The target is a metal ABC transporter ATPase from Caballeronia, possibly a single domain of it.

Target sequence: MGLGMQIACLGFASPGEVERDAGAELVLLSRTAGDILDCHLTVESYDDESGRRLHRARLDMVTCDLELLPGPGMTDAESRVAIHRAFEHAEHVLRERGSGR

Starting nanobody, numbered sequentially along the chain: QVQLVESGGGLVQAGDSLRVSCAGSGFTFSSYVMGWFRQAPGKEREFVASISSVGGKLYADSVRGRFTISRDNAESMMYLQMNSLKPEDTAVYYCAAFDDDDGWLGLEENYDYWGQGTQVTVSS

Predicted starting complex, target first:
Amino acid sequence: MGLGMQIACLGFASPGEVERDAGAELVLLSRTAGDILDCHLTVESYDDESGRRLHRARLDMVTCDLELLPGPGMTDAESRVAIHRAFEHAEHVLRERGSGR
Amino acid sequence: QVQLVESGGGLVQAGDSLRVSCAGSGFTFSSYVMGWFRQAPGKEREFVASISSVGGKLYADSVRGRFTISRDNAESMMYLQMNSLKPEDTAVYYCAAFDDDDGWLGLEENYDYWGQGTQVTVSS
């Protein structure tokens, strides 16, 4: 069965780009996601104190034992980059869990 | 005791402007994320805008470009300037706050404290 994902986009006029980018990243993540039941991606598009548009992305994972593995926020001027970094961190976490033998 | 008190709501015509305010007490105002949510009759409460402790701002897409959030930490006040109001903006507007620890501005579940609300009605 494929790994599930829920996406929350805040401050976006159209979330379609986030959904496409996240879908591509999820395919890559699924190669290392043996004990993961579901993922929650949160992306906020906000203006920093100087008025510059930034994006922050966080990927949280839920294990089959219902343990929450929270991800850190990743910030970038481009949403695609913030999303990629959040998934990259998640892949690192999963590799460390699998290598803890 | 944390308290948030909204004021400034009222009845206006479509296209008008209105400014609502929120006074905070019982906490270190400058260290909190402050936000506005609204609830129209028969609908779920929805995010409107928030401002972080360092001045970062997030807007719901439906209000971006029309609404401006601001804060005055010296007076412990947050404001929402609402321009080009539409009948769809009719709702009870709630002030909300949480201690800015990991700063996700638009997630309702992060907000610990809530005001009683102020009614904004926009007639067509």

All structures and binding outcomes here are computational predictions, and none comes from an assay.

## Design 1: Leu105 and Gly106

Here Leu105→Phe + Gly106→His is examined, and predicted binding is greatly diminished. In the starting design, both CDR3 residues make backbone hydrogen bonds to Glu44, on a target strand. The variant has no reliable docking position. Bulky rings may crowd this close approach, though either mutation could be responsible.

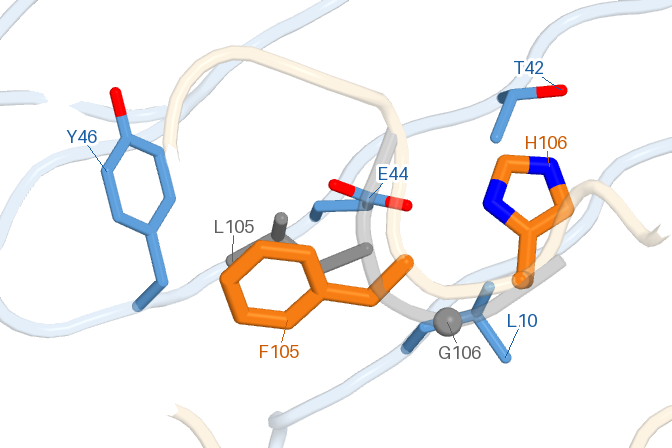
Gly106→His + Leu105→Phe near target Leu10, Thr42, Glu44 and Tyr46, with old side chains gray, new ones orange and target residues blue. In every panel, a dashed line is a polar contact in that particular model; only those that persist from model to model count as bonds in the text.

## Design 2: Gly55

Following Gly55→Lys, the complex is predicted to be more stable. The CDR2 glycine only grazes target Asp47, Asp48 and Glu49, whereas lysine rests against Glu49. A long, positive side chain plausibly suits this acidic stretch, although no salt bridge appears. This design becomes the current lead.

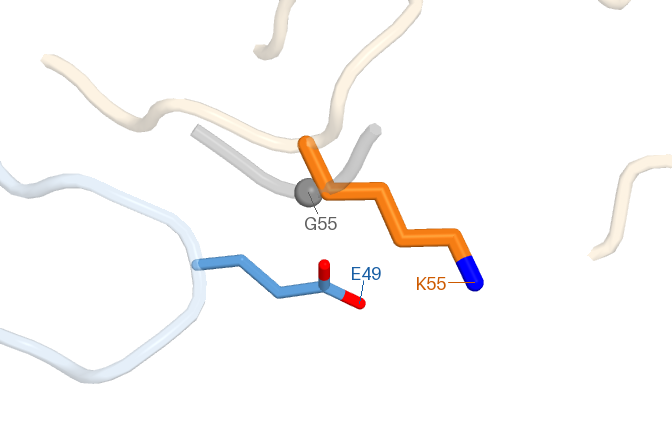
Gly55→Lys beside target Glu49.

## Design 3: Lys57 and Leu105

When Lys57→Ile + Leu105→Glu is applied, the modelled association should weaken sharply. In the current lead, CDR2 Lys57 pairs backbone to backbone with target Asp47, while Leu105 bonds to target Glu44 and leans on Tyr46. The variant cannot be placed with confidence. Removing a positive charge and adding a negative one, both near acidic target residues, may be the trouble.

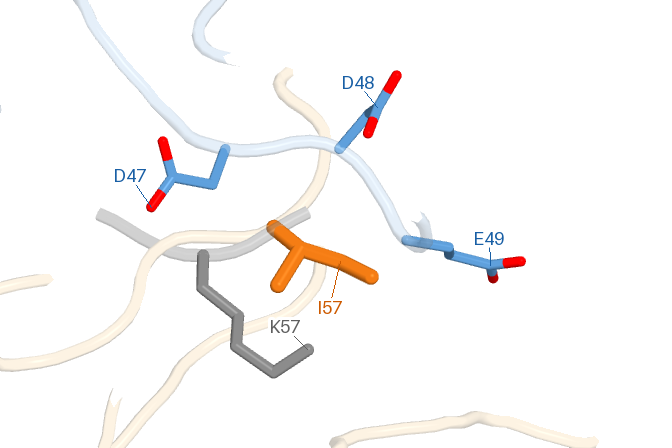
Lys57→Ile near target Asp47, Asp48 and Glu49.

## Design 4: Trp104

With Trp104→Met, predicted binding weakens. The CDR3 tryptophan lies across target Thr42, Glu44, Arg56, Ala57, Arg58 and Gly73. Methionine covers much the same patch, gaining Val43 but losing Gly73. Elsewhere, binder Asp61 leaves target Ala13, binder Leu107 leaves target Leu10, and binder Asp102 loses its backbone hydrogen bond to target Arg56. The broad, rigid indole probably seats the nanobody better than a flexible chain can.

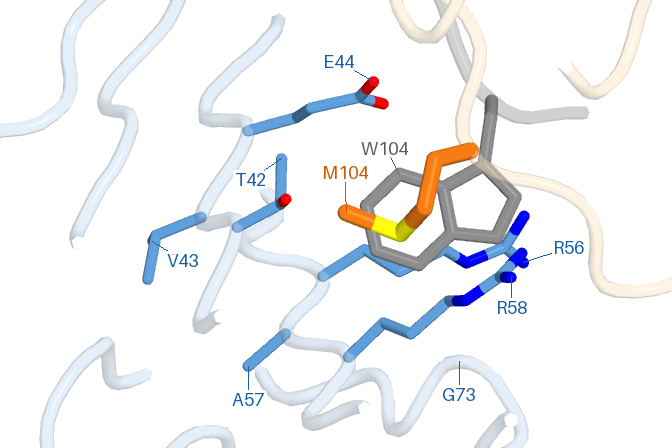
Trp104→Met among target Thr42, Val43, Glu44, Arg56, Ala57, Arg58 and Gly73.

## Design 5: Leu105 and Gly106

The Leu105→Ala + Gly106→Val variant is predicted to engage the target far less strongly than the current lead. No dependable binding mode emerges for the segment that bonded to target Glu44. Alanine offers little to target Tyr46, and valine restricts a backbone that glycine left free, so either could contribute.

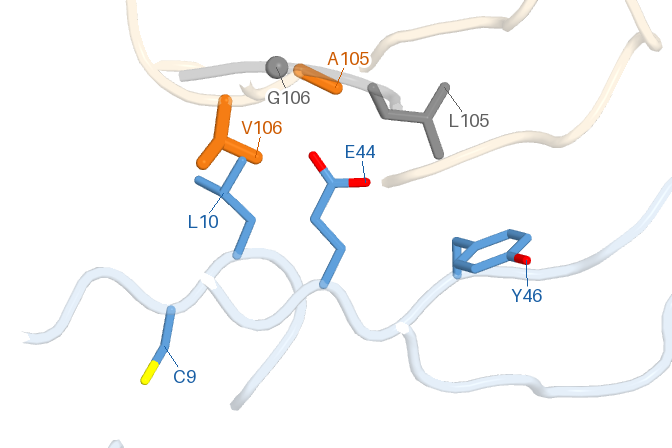
Gly106→Val + Leu105→Ala, laid onto the earlier design's pose, near target Cys9, Leu10, Glu44 and Tyr46.

## Design 6: Gly56 and Leu107

With Gly56→Pro + Leu107→Gly, the modelled binder appears to hold the target much less tightly. Its CDR2 Gly56 only skims target Tyr46, Asp47 and Asp48, but CDR3 Leu107 makes hydrophobic contact with target Ala8 and Leu10. The variant's placement is uncertain. Glycine removes that nonpolar side chain, and proline may also distort CDR2.

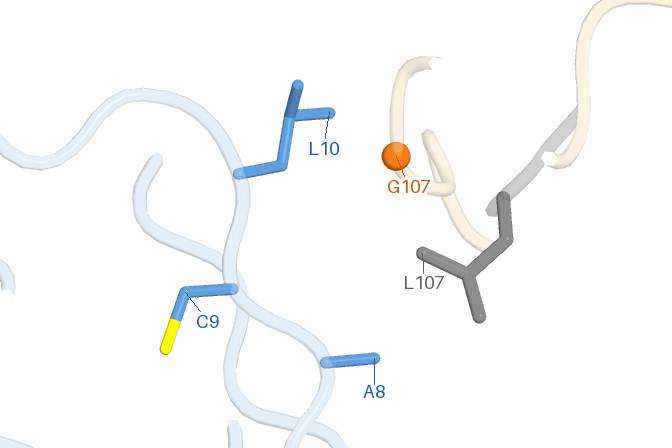
Leu107→Gly near target Ala8, Cys9 and Leu10.

## Design 7: Asn110

Here the mutation is Asn110→Ser, and computed binding falls steeply. Neither residue at this CDR3 position touches the target consistently, so the contacts do not explain the loss. Asparagine might help shape the loop, but that is conjecture.

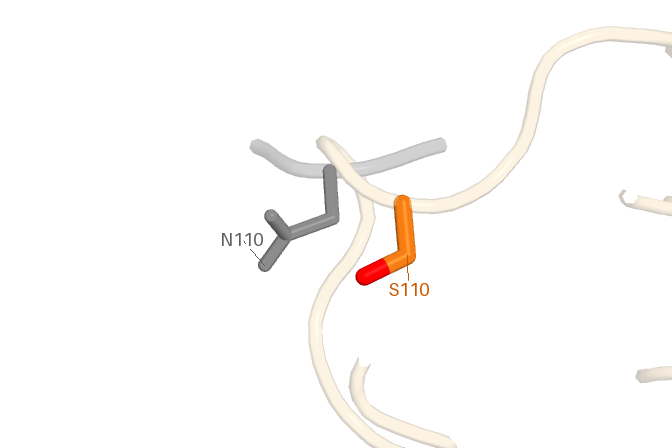
Asn110→Ser, with no target residue close enough to be drawn.

## Design 8: Lys57 and Leu107

Following Lys57→Asn + Leu107→Phe, the predicted complex is much less stable. Asparagine keeps the backbone pairing with target Asp47. Phenylalanine still touches target Ala8 but trades Leu10 for Thr42. Meanwhile, binder Lys55 moves from target Glu49 to Tyr46 and Arg56, bringing like charges together. That repulsion and the lost Leu10 contact could both be costly, though neither can be assigned to one mutation.

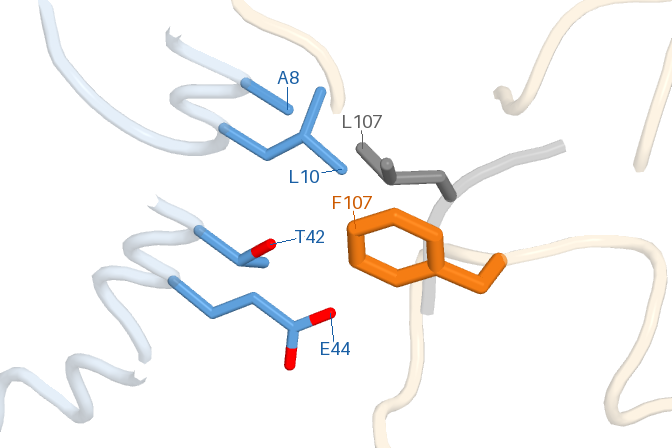
Leu107→Phe among target Ala8, Leu10, Thr42 and Glu44.

## Design 9: Leu105

When Leu105→Ile is applied, predicted binding drops markedly. Leucine bonds through its backbone to target Glu44 and touches Tyr46, whereas the isoleucine variant finds no convincing pose. The two are equally large and similarly hydrophobic, which points to shape: branching next to the backbone may fit less well here.

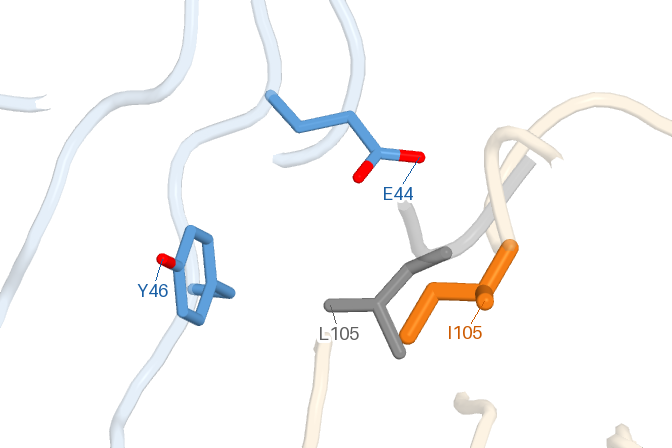
Leu105→Ile beside target Glu44 and Tyr46.

## Design 10: Tyr59 and Asp102

With Tyr59→Lys + Asp102→Phe, binding is expected to weaken greatly. CDR2 Tyr59 only brushes target Gly11 and Asp47, while CDR3 Asp102 has a backbone hydrogen bond to target Arg56. How the variant docks is unresolved. Phenylalanine may be a poor fit at this polar site, or the tyrosine may support the nanobody's own structure.

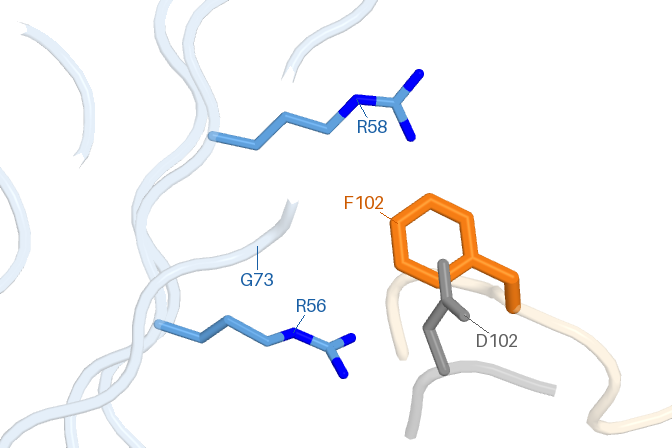
Asp102→Phe near target Arg56, Arg58 and Gly73.

## Design 11: Tyr59 and Leu107

The Tyr59→Asn + Leu107→Val variant is predicted to bind far less strongly than the current lead. It settles into no trustworthy pose. Valine may be too short to reach target Ala8 and Leu10 as leucine does, but losing Tyr59, despite its marginal contact with the target, could also matter.

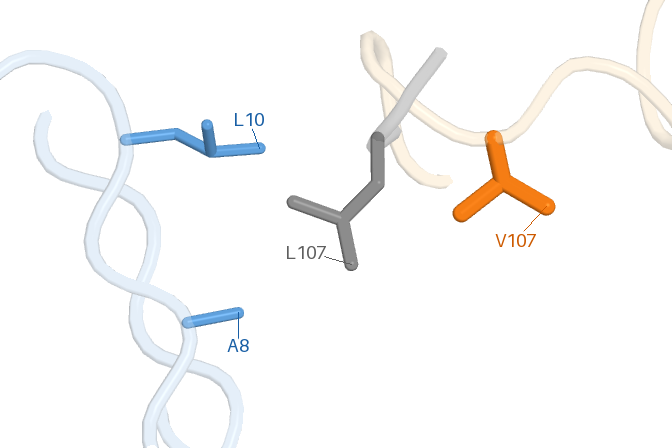
Leu107→Val beside target Ala8 and Leu10.

## Design 12: Leu105

With Leu105→Pro, the binder is predicted to grip much less tightly. Its position on the target becomes doubtful. Proline has no amide hydrogen and constrains the backbone, so it probably disturbs the segment that bonds to target Glu44, besides lacking leucine's reach toward Tyr46.

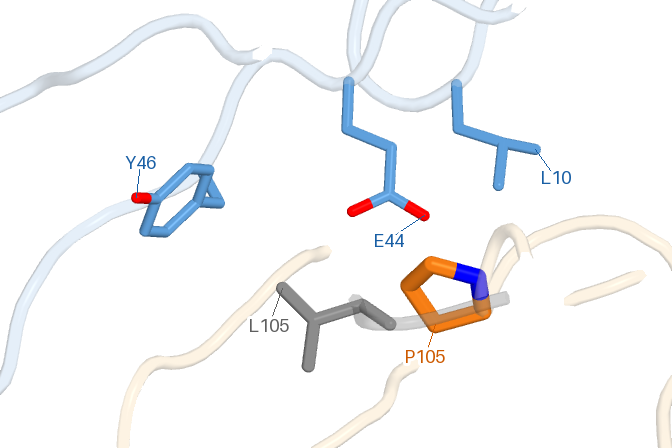
Leu105→Pro, laid onto the earlier design's pose, near target Leu10, Glu44 and Tyr46.

## Design 13: Lys55 and Gly103

Here Lys55→Arg + Gly103→Thr is examined, and modelled binding is severely reduced. In the current lead, Lys55 lies against target Glu49, and CDR3 Gly103 lightly touches target Arg56. The variant yields no credible arrangement. Since arginine preserves the charge, suspicion falls more on threonine crowding the loop beside Trp104, but the pair does not prove it.

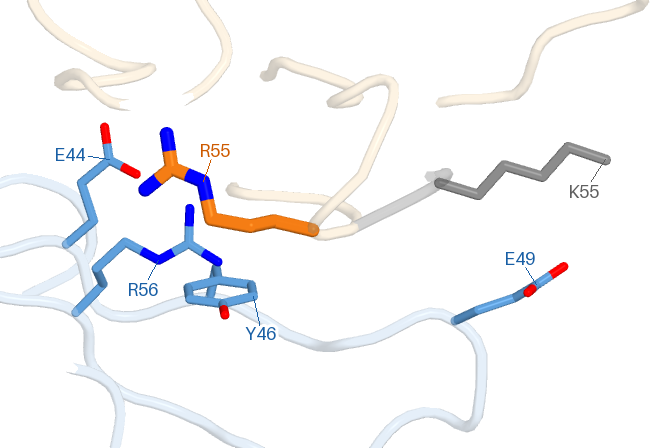
Lys55→Arg + Gly103→Thr, laid onto the earlier design's pose, near target Glu44, Tyr46, Glu49 and Arg56.

## Design 14: Val54 and Gly103

Following Val54→Ile + Gly103→Asn, the complex is expected to be far less stable. CDR2 Val54 makes only glancing contact with target Glu49, as Gly103 does with target Arg56, yet the variant's docking is again unreliable. The shared loss of Gly103 with the previous design suggests that CDR3 needs glycine's flexibility or small size, although both designs also change CDR2.

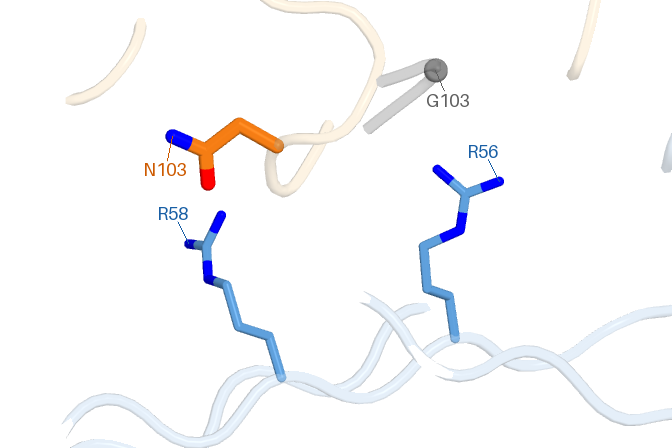
Gly103→Asn, laid onto the earlier design's pose, near target Arg56 and Arg58.

## Design 15: Gly56 and Lys57

When Gly56→Lys + Lys57→Arg is applied, the predicted interaction strengthens. Where glycine hardly met the target, binder Lys56 now lies against Tyr46. Binder Arg57 retains the backbone pairing with target Asp47, and framework Asp61 gains contact with target Phe12. Added surface against the tyrosine and more positive charge near the acidic stretch may both help, though the mutations are not tested apart. Both carry forward in the current lead.

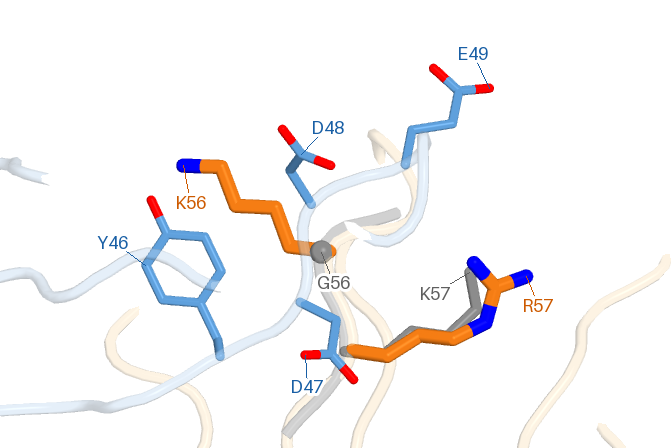
Gly56→Lys + Lys57→Arg along target Tyr46, Asp47, Asp48 and Glu49.

## Design 16: Asp99 and Asp102

With Asp99→Glu + Asp102→Gln, computed binding improves. CDR3 position 99 has no persistent target contact before or after. Gln102 keeps the backbone hydrogen bond to target Arg56 but gives up the salt bridge that Asp102 makes with it in the current lead. Elsewhere, framework Phe47 reaches target Leu10, CDR2 Leu58 meets target Ser45, and Trp104 touches target Gly73. A closer overall fit may outweigh the lost charge pair, but neither mutation can be credited alone. This design takes over as the current lead.

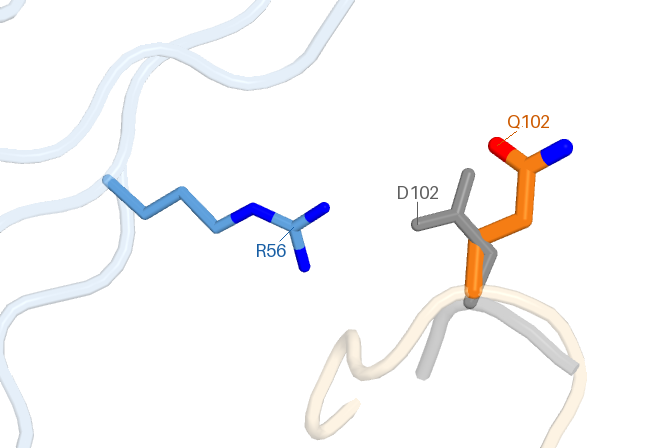
Asp102→Gln beside target Arg56.

## Design 17: Ser31 and Leu105

The Ser31→Arg + Leu105→Ile variant is predicted to engage the target less strongly than the current lead. CDR1 position 31 has no lasting target contact with either side chain. This time isoleucine keeps the backbone bond to target Glu44, and Trp104 gains contact with target Leu10. However, binder Phe47 loses target Leu10, binder Leu58 loses target Ser45, and Gly103 loses a backbone hydrogen bond to target Arg56. Isoleucine can thus be accommodated in this background, but probably shifts the fit unfavorably, with the arginine's share unknown.

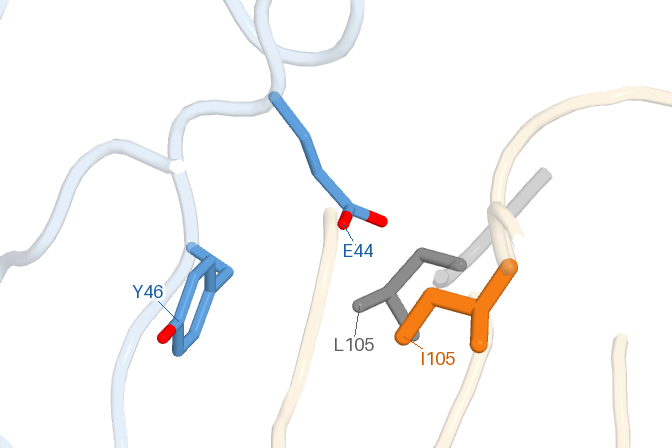
Leu105→Ile next to target Glu44 and Tyr46.

## What the target wants

The best design overall is design 16, carrying Gly55→Lys + Gly56→Lys + Lys57→Arg + Asp99→Glu + Asp102→Gln. It is predicted to bind far better than the starting nanobody, and its interface is modelled with confidence.

Final sequence: QVQLVESGGGLVQAGDSLRVSCAGSGFTFSSYVMGWFRQAPGKEREFVASISSVKKRLYADSVRGRFTISRDNAESMMYLQMNSLKPEDTAVYYCAAFEDDQGWLGLEENYDYWGQGTQVTVSS

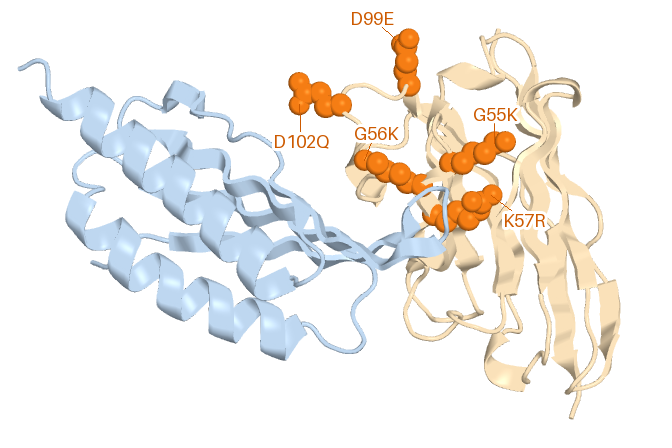
The whole final complex, with the target pale blue, the binder pale orange and side chains that differ from the start as orange spheres.

The predictions favor a CDR3 that lies close against the target's strands. Binder Gln102 and Gly103 make backbone hydrogen bonds to target Arg56, and binder Leu105 and Gly106 do so to target Glu44. Position 104 prefers tryptophan's broad ring to methionine, and position 105 prefers leucine even to isoleucine. Glycine at 103 and 106 and leucine at 107, against target Ala8 and Leu10, look worth keeping, though they were only changed alongside other mutations. Position 102 can do without a negative charge.

In CDR2, the predictions favor long, positive side chains: Lys55 against target Glu49, Lys56 against target Tyr46, and Arg57 pairing through its backbone with target Asp47. Placement matters, since binder Lys56 already sits near the like charge of target Arg56.

Untested residues complete the interface. Binder Phe47 and Leu58 supply hydrophobic surface to target Leu10, with Leu58 also covering target Glu44, Ser45 and Tyr46. Framework Asp61 meets target Phe12 and Ala13, and framework Arg64 forms a salt bridge with target Asp47, despite lying near target Arg53.

The predictions argue against adding bulk, branching or proline around the CDR3 backbone bonds, and against shortening or enlarging Leu107. They also caution against treating residues with little target contact as free to change: replacing Asn110 alone is very costly, and so are both designs that replace Tyr59.